# A helical minibinder against a UPF0033 protein

The target was a UPF0033 domain-containing protein from Nitrospirota, possibly one domain of it: MPSPAAPDSESSSKPVTTLDLRGVMCPINYVKTKLKLEMMDEGEILEVWLDAGDPIKNVPQSLRNDGQKVLAEAPADDFFKVTVEKVG

The starting binder had 92 residues: SSPSSPAFEEVIELLERLLEQFDEFHEPDDEKFDEALEAIEDLAEDKKLSPDEFERIIKIMEAIEDVLLKMDRPKQHEKLSNVLEKVKKAIQ

Co-folded model of the target and the binder:
């Protein structure tokens, strides 16, 4: 299956990992996000896919409370993509 | 790609295994839950984790403790809380 590559950035760099948490309820989705981040290096980017409702309302807030840097929350079809930069 | 110690990475993998007990696609397995907790306790007592790594593990275990309480899993909650107390003691 070909993926369209649409990189606006020829940037030098940020590895992007995708974590699909659609269908995963709170707070398990948050804990899974934390665990994935612990395996990542500082400055790396995690894109998390979350359902509407409680997941998109709660997970970004919990990540911010935890000191992670939430760069974006963007709607997609029937779900949301949340972009997180690993901090320390 | 990680500055994390091999012991820390192993603990993170064991914590992921604990979470699998709550995944819709897995049957509950008390023996696997107990085995993962015992392995975490052993790794914490082995003193190969840094103070920063201990703090990060403790925060994750506290989050899982809250999950177990909200999901009404009192047996697993008690087991995790006991191991968490031992992990906290190991850094003293």
């Amino acid at each position: 299956m070909p993926s369209p590559a649409a990189p606006d950035s020829e940037s030098s760099s940020k590895p992007v990992t995708t974590l699909d948490l659609r269908g995963v309820m709170c707070p398990i989705n948050y804990v899974k996000t934390k665990l994935k981040l612990e395996m990542m290096d500082e400055g790396e980017i995690l894109e998390v896919w979350l359902d509407a409702g409680d997941p998109i309302k709660n997970v970004p807030q919990s990540l911010r409370n935890d000191g992670q840097k939430v760069l974006a929350e963007a709607p997609a079809d029937d779900f949301f993509k949340v972009t997180v930069e690993k901090v320390g | 790609s990680s500055p994390s110690s091999p012991a820390f990475e192993e603990v993170i993998e064991l914590l992921e295994r604990l979470l699998e007990q709550f995944d819709e696609f897995h049957e509950p397995d008390d023996e696997k839950f107990d085995e993962a907790l015992e392995a975490i306790e052993d790794l914490a007592e082995d003193k190969k984790l840094s103070p920063d790594e201990f703090e990060r593990i403790i925060k994750i275990m506290e989050a899982i403790e809250d999950v177990l309480l909200k999901m009404d899993r009192p047996k697993q909650h008690e087991k995790l809380s006991n191991v968490l107390e031992k992990v906290k003691k190991a850094i003293q």

Binder helices 1 and 3 lay against a helical stretch of the target, where nonpolar Pro27, Ile28, Val31, Leu35 and Met39 were interspersed with charged Lys32, Lys34 and Glu38. Every structure and outcome here came from computation, with no experiment behind it.

## Around target Glu38 and the central helix

Round 1 tried S1A+I12L+R56Y, and predicted binding was weaker than for the starting design. Binder Ala1 stayed off the target, and Leu12 kept isoleucine's partners. Binder Arg56 had formed a salt bridge with target Glu38, whereas Tyr56 leaned on target Lys34 and hydrogen-bonded to its backbone. Losing the charge pair was a plausible cost.

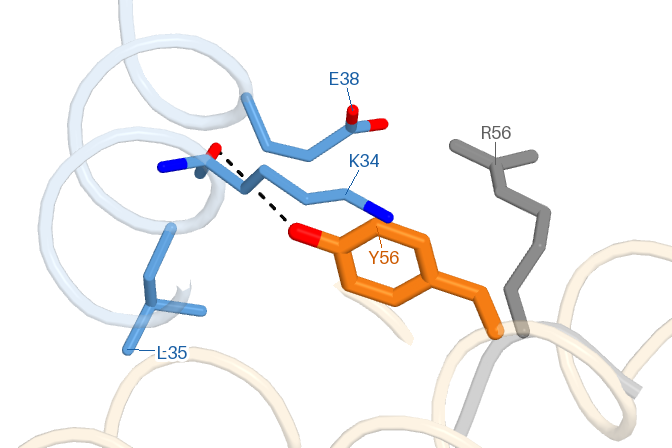
R56Y near target Lys34, Leu35 and Glu38, old binder overlaid on the new pose, with the old side chain gray, the new orange and target residues blue. Only one of the repeated predictions is pictured each time, with dashes for its possible hydrogen bonds; the discussion ignores those that don't recur across predictions.

In round 2, P3K left computed binding essentially unchanged and was not kept. Binder Pro3, in a loop, had only grazed target Asp41, and lysine found no lasting partner.

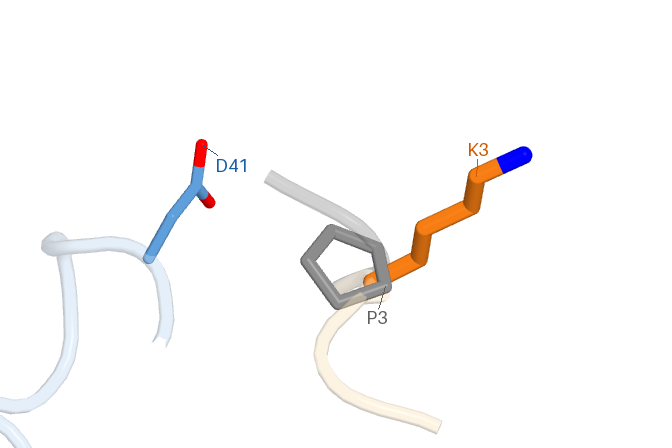
P3K beside target Asp41.

F8H+L19I+R56E, in round 3, was predicted to impair binding. Binder His8 still met target Glu38, and Ile19 exchanged target Leu35 for Ile28. Binder Glu56 replaced the salt bridge with a negative charge beside target Glu38, making repulsion the likeliest explanation.

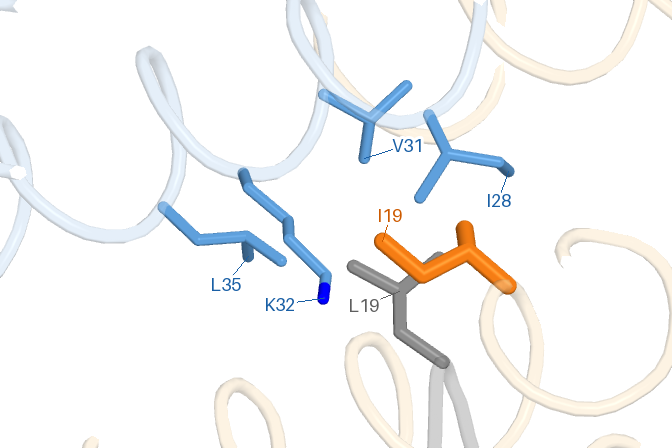
L19I with target Ile28, Val31, Lys32 and Leu35.

With F8W+L19Q+M71S in round 4, predicted affinity was far lower, and the binder could not be placed reliably. Binder Phe8 had touched target Glu38, Leu19 had covered target Val31, Lys32 and Leu35, and Met71 had met target Ile28. A polar glutamine may have suited that largely greasy patch poorly, though any of the mutations could have contributed.

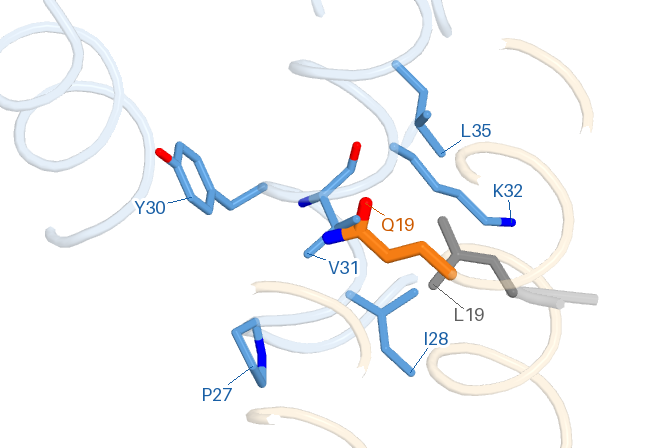
L19Q, overlaid on the earlier pose, near target Val31, Lys32 and Leu35.

## Helix 3 and its neighbours

Round 5 made M71K alone, and computed binding went up, so this became the current lead. Methionine had rested against target Ile28, while lysine only brushed Ile28 and Met25. Binder Val67 picked up target Ile28, but Leu19 and Arg56 lost some packing. These contacts did not readily explain the gain.

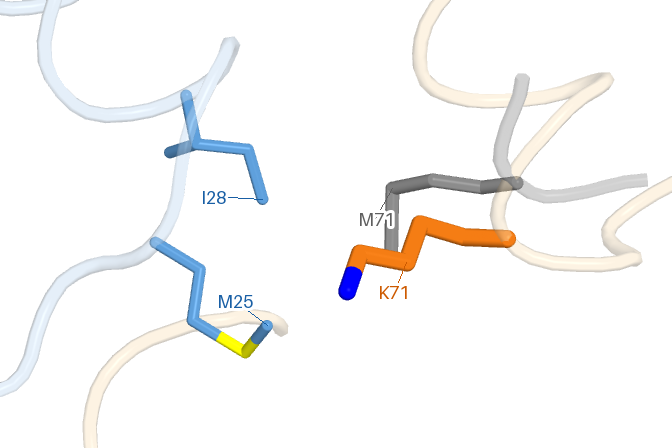
M71K beside target Met25 and Ile28.

The modelled interaction got much weaker with I12K+I60E+A63I in round 6, leaving no trustworthy pose. Binder Ile12 and Ile60 had both lain against target Leu35, with Ala63 just reaching target Val31. Placing two charges against a leucine was probably costly, since burial strips charged groups of water.

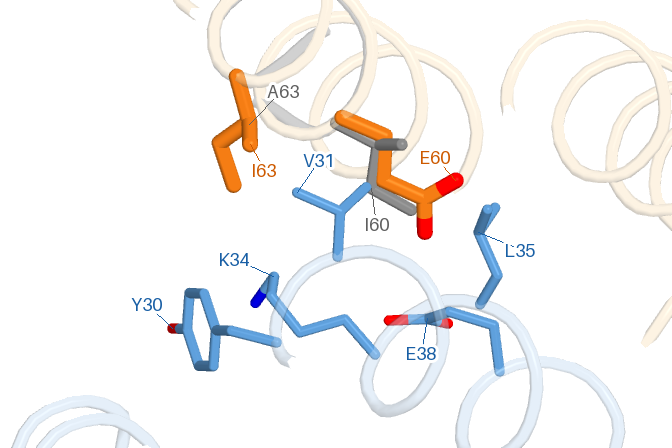
I60E+A63I, overlaid on the earlier pose, near target Val31, Lys34, Leu35 and Glu38.

In round 7, K71P lowered predicted affinity. The lysine's light touch on target Met25 and Ile28 disappeared, although binder Leu19 regained target Lys32. Proline lacks a backbone hydrogen-bond donor and may have disturbed helix 3.

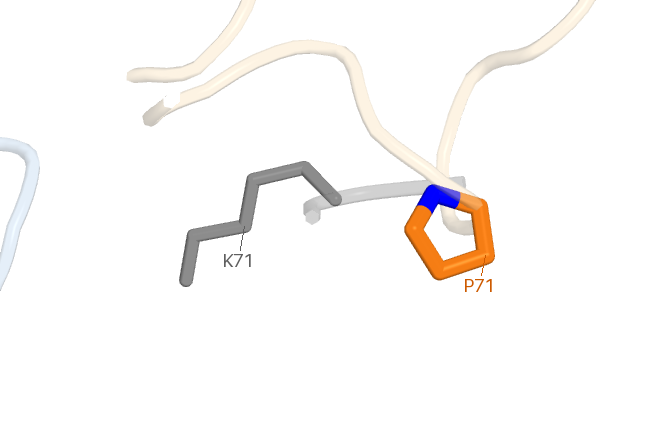
K71P, old binder overlaid on the new pose, with no target residue near enough to draw.

Round 8 combined L19I+I60V+A63L, which was predicted to improve binding and became the current lead. Binder Ile19 added target Ile28 to its Val31 contact, and Val60 stayed on target Leu35. Where alanine had scarcely reached the target, binder Leu63 lay against target Tyr30 and Lys34. Binder Glu24 also gained a hydrogen bond to the backbone of target Met25. Better filling at position 63 was an appealing explanation, but no mutation was isolated.

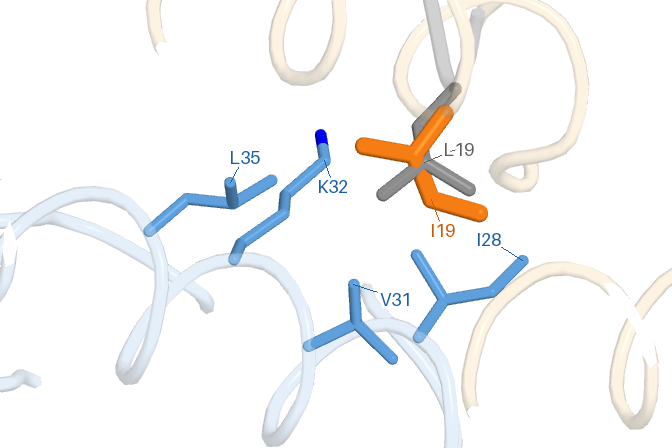
L19I among target Ile28, Val31, Lys32 and Leu35.

## Helix 1 along target Leu35 and Met39

Predicted binding was far weaker for L15V+F25I+R56I in round 9, and no dependable complex emerged. Binder Leu15 had contacted target Leu35, Phe25 had covered target Gly23 and Val24, and Arg56 had paired with target Glu38. Smaller nonpolar side chains and a lost charge may have loosened several anchors together.

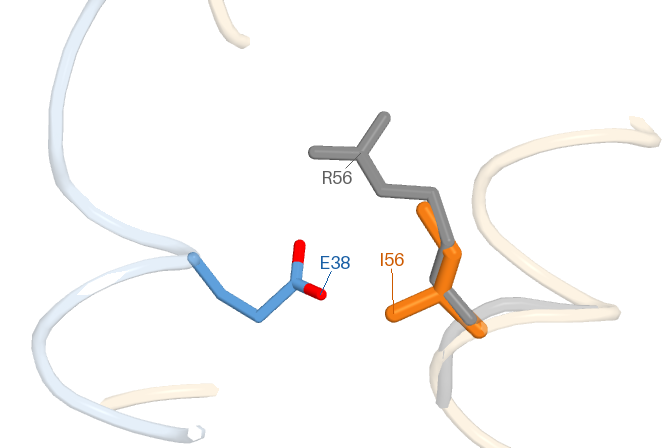
R56I, overlaid on the earlier pose, beside target Glu38.

Round 10 introduced I12M+E13R+L15A, and computed binding went down. Binder Met12 kept target Glu38 and Met39 but let go of Leu35, and Arg13 made less contact with target Met39 than glutamate had. Binder Ala15 still reached target Leu35, presumably covering less of it, while Ile64 lost its packing against target Val31.

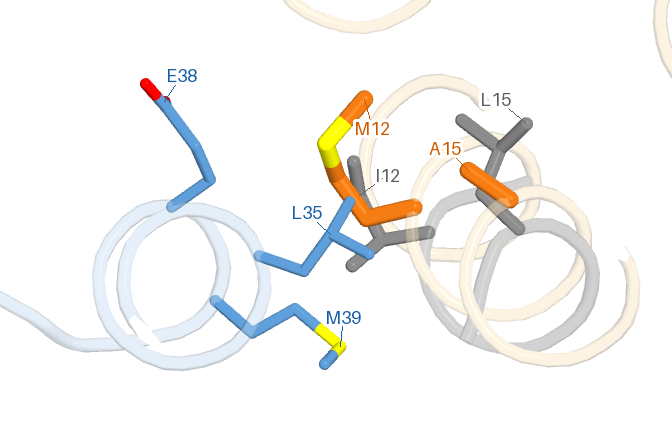
I12M+L15A near target Leu35, Glu38 and Met39.

With I12M+Q21M+F22L in round 11, the modelled interaction got stronger, and this became the current lead. Binder Met12 had the same partners as in round 10, suggesting that E13R or L15A lay behind that earlier decline. Binder position 21 remained off the target, and Leu22, like phenylalanine, only skimmed target Ile28. The visible gains were indirect: binder Ile19 reached target Lys32 and Leu35, and Glu20 formed a salt bridge with that lysine. Meanwhile, binder Phe8, Glu9 and Glu13 lost contacts.

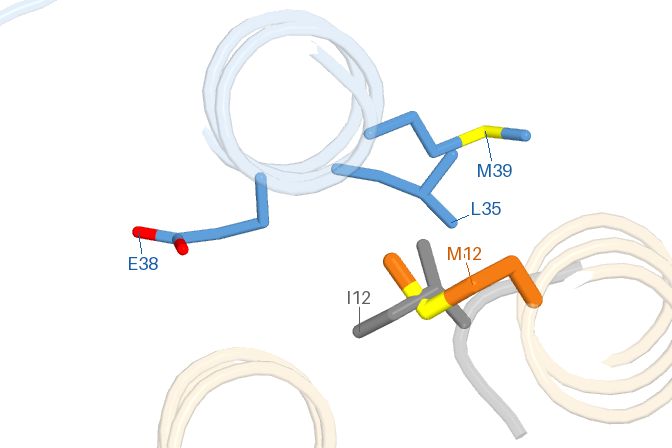
I12M near target Leu35, Glu38 and Met39.

## The nonpolar patch and its charged rim

Round 12 tested L22F+R56K+L63K, and predicted affinity was much lower. Binder Phe22 still only skimmed target Ile28. Binder Lys56 lacked arginine's hydrogen bonds to the backbone of target Glu38 and Met40, and Lys59 lost its salt bridge to Glu38. Binder Lys63 paired with target Asp66 but gave up target Val31. The new charge pair seemingly could not repay those losses.

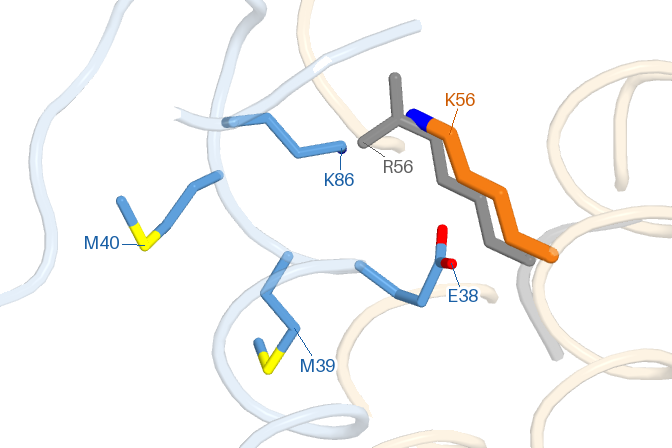
R56K with target Glu38, Met39, Met40 and Lys86.

I19V, the sole mutation of round 13, was predicted to impair binding. Valine kept target Val31 and Lys32 but no longer reached Leu35, even as binder Met12 and Glu16 moved against that leucine. Binder Arg56 also lost its hydrogen bond to target Met40. Valine, one carbon smaller than isoleucine, was probably too short to span the patch.

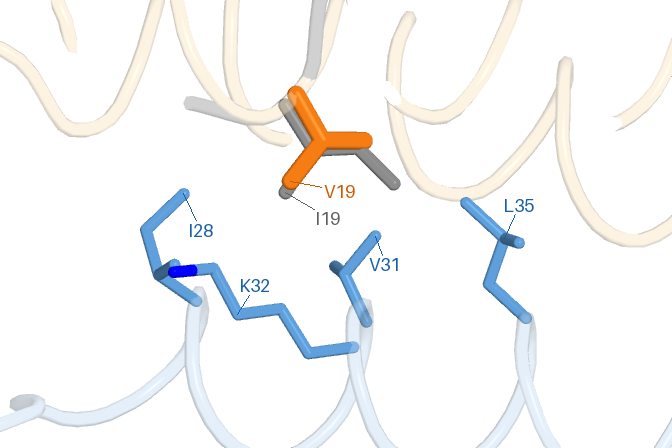
I19V facing target Ile28, Val31, Lys32 and Leu35.

Computed binding went down sharply with E20V+R56M+I64A in round 14, and the pose became uncertain. The mutations removed the charge that paired binder Glu20 with target Lys32, the group with which Arg56 bonded to the target backbone, and the bulk of Ile64 near target Val31. Their separate costs were unknown.

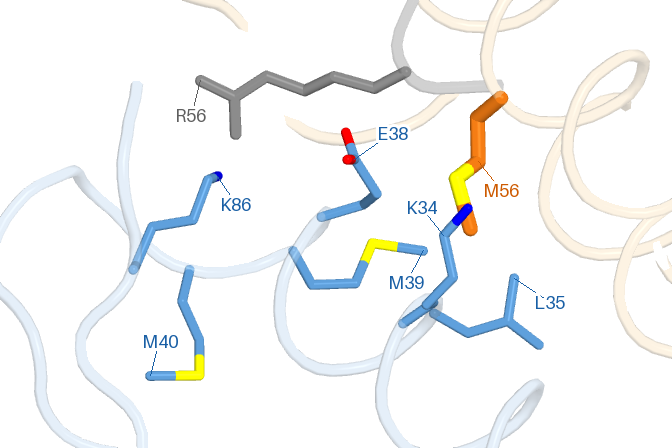
R56M, overlaid on the earlier pose, near target Glu38, Met40 and Lys86.

In round 15, L63D alone made predicted binding far weaker. Leucine had lain across target Tyr30, Val31 and Lys34, whereas aspartate offered only a salt bridge to Lys34. The neighbouring charges also rearranged, with binder Arg56 replacing Lys59 as the salt-bridge partner of target Glu38. Together with rounds 8 and 12, this suggested that nonpolar coverage mattered more here than a charge pair.

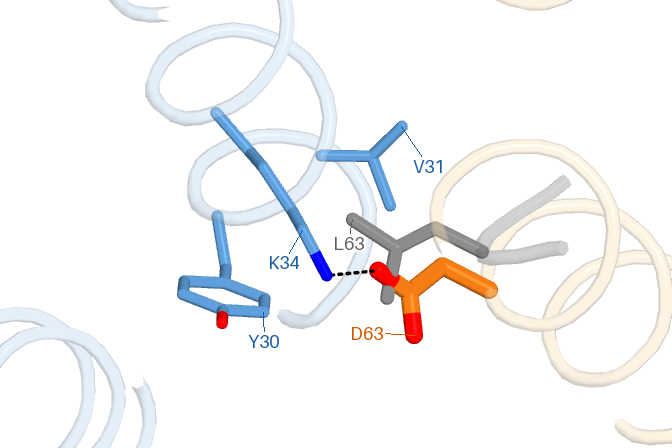
L63D beside target Tyr30, Val31 and Lys34.

Round 16 brought M12F+E20M+I64A, and the modelled interaction got much weaker, with no credible placement of the binder. A rigid ring replaced the flexible binder Met12 beside target Glu38 and Met39. As in round 14, binder Glu20 lost its charge and Ile64 was truncated, so the phenylalanine could not be singled out.

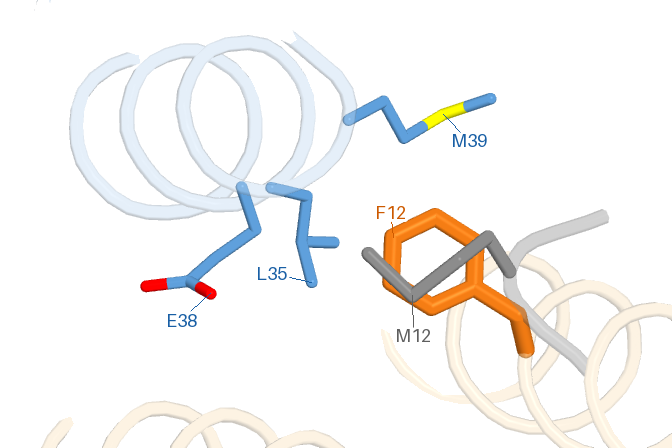
M12F, overlaid on the earlier pose, near target Leu35, Glu38 and Met39.

For E16D+E20R+L22G in round 17, predicted affinity was far lower. Binder Asp16 grazed target Leu35 much as glutamate had. Binder Arg20 could not keep the salt bridge to target Lys32, and Gly22 lost the faint contact with target Ile28. Charge reversal and glycine's tendency to loosen helices were both plausible causes.

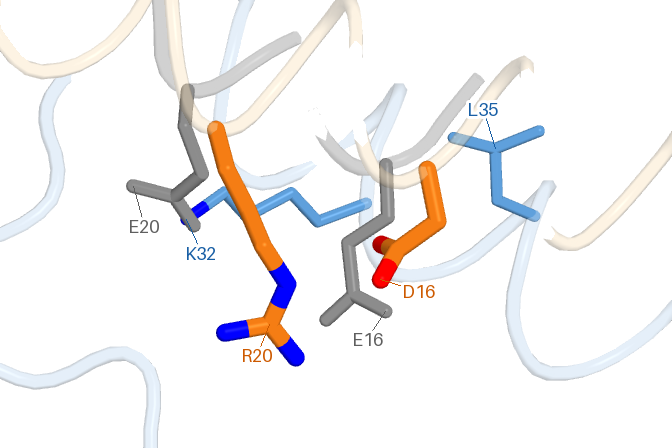
E16D+E20R near target Lys32 and Leu35.

## What the predictions favor

The best design came from round 11 and carried I12M+L19I+Q21M+F22L+I60V+A63L+M71K. Its interface was modelled with confidence, and its predicted binding was far stronger than that of the starting design.

Its sequence was: SSPSSPAFEEVMELLERLIEMLDEFHEPDDEKFDEALEAIEDLAEDKKLSPDEFERIIKVMELIEDVLLKKDRPKQHEKLSNVLEKVKKAIQ

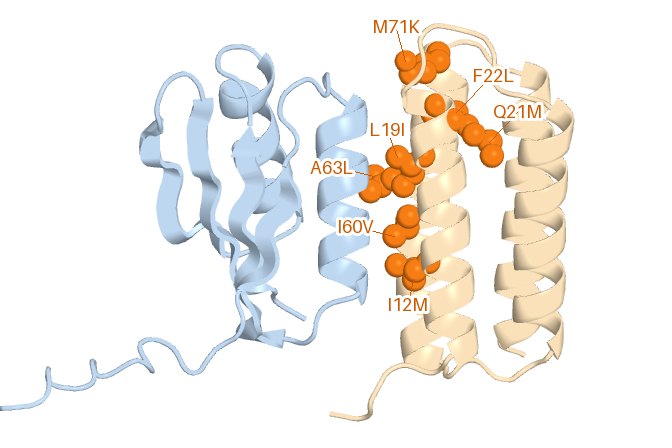
The final complex, with the target pale blue, the binder pale orange and side chains that differ from the start as orange spheres.

The predictions favored a nonpolar centre. Binder position 19 needed enough reach to span target Val31, Lys32 and Leu35, with isoleucine preferred to valine. Position 63 favored leucine across target Tyr30, Val31 and Lys34. These two positions had direct support from single mutations. Binder Val60 against target Leu35 and Glu38, and Met12 against target Glu38 and Met39, extended the covered surface.

At the rim, the predictions favored complementary polar groups, although this evidence came from combined mutations and modelled contacts. Acidic binder Glu20 and Asp23 paired with target Lys32. Basic binder Lys59 paired with target Glu38, while Arg56 hydrogen-bonded to the backbone of target Glu38 and Met40.

The changes to avoid, by these predictions, were charges or polar groups in the nonpolar centre, smaller side chains at binder positions 15, 19 or 64, and replacement of binder Glu20 or Arg56. Proline at position 71 was also disfavored, as was, less certainly, glycine at position 22.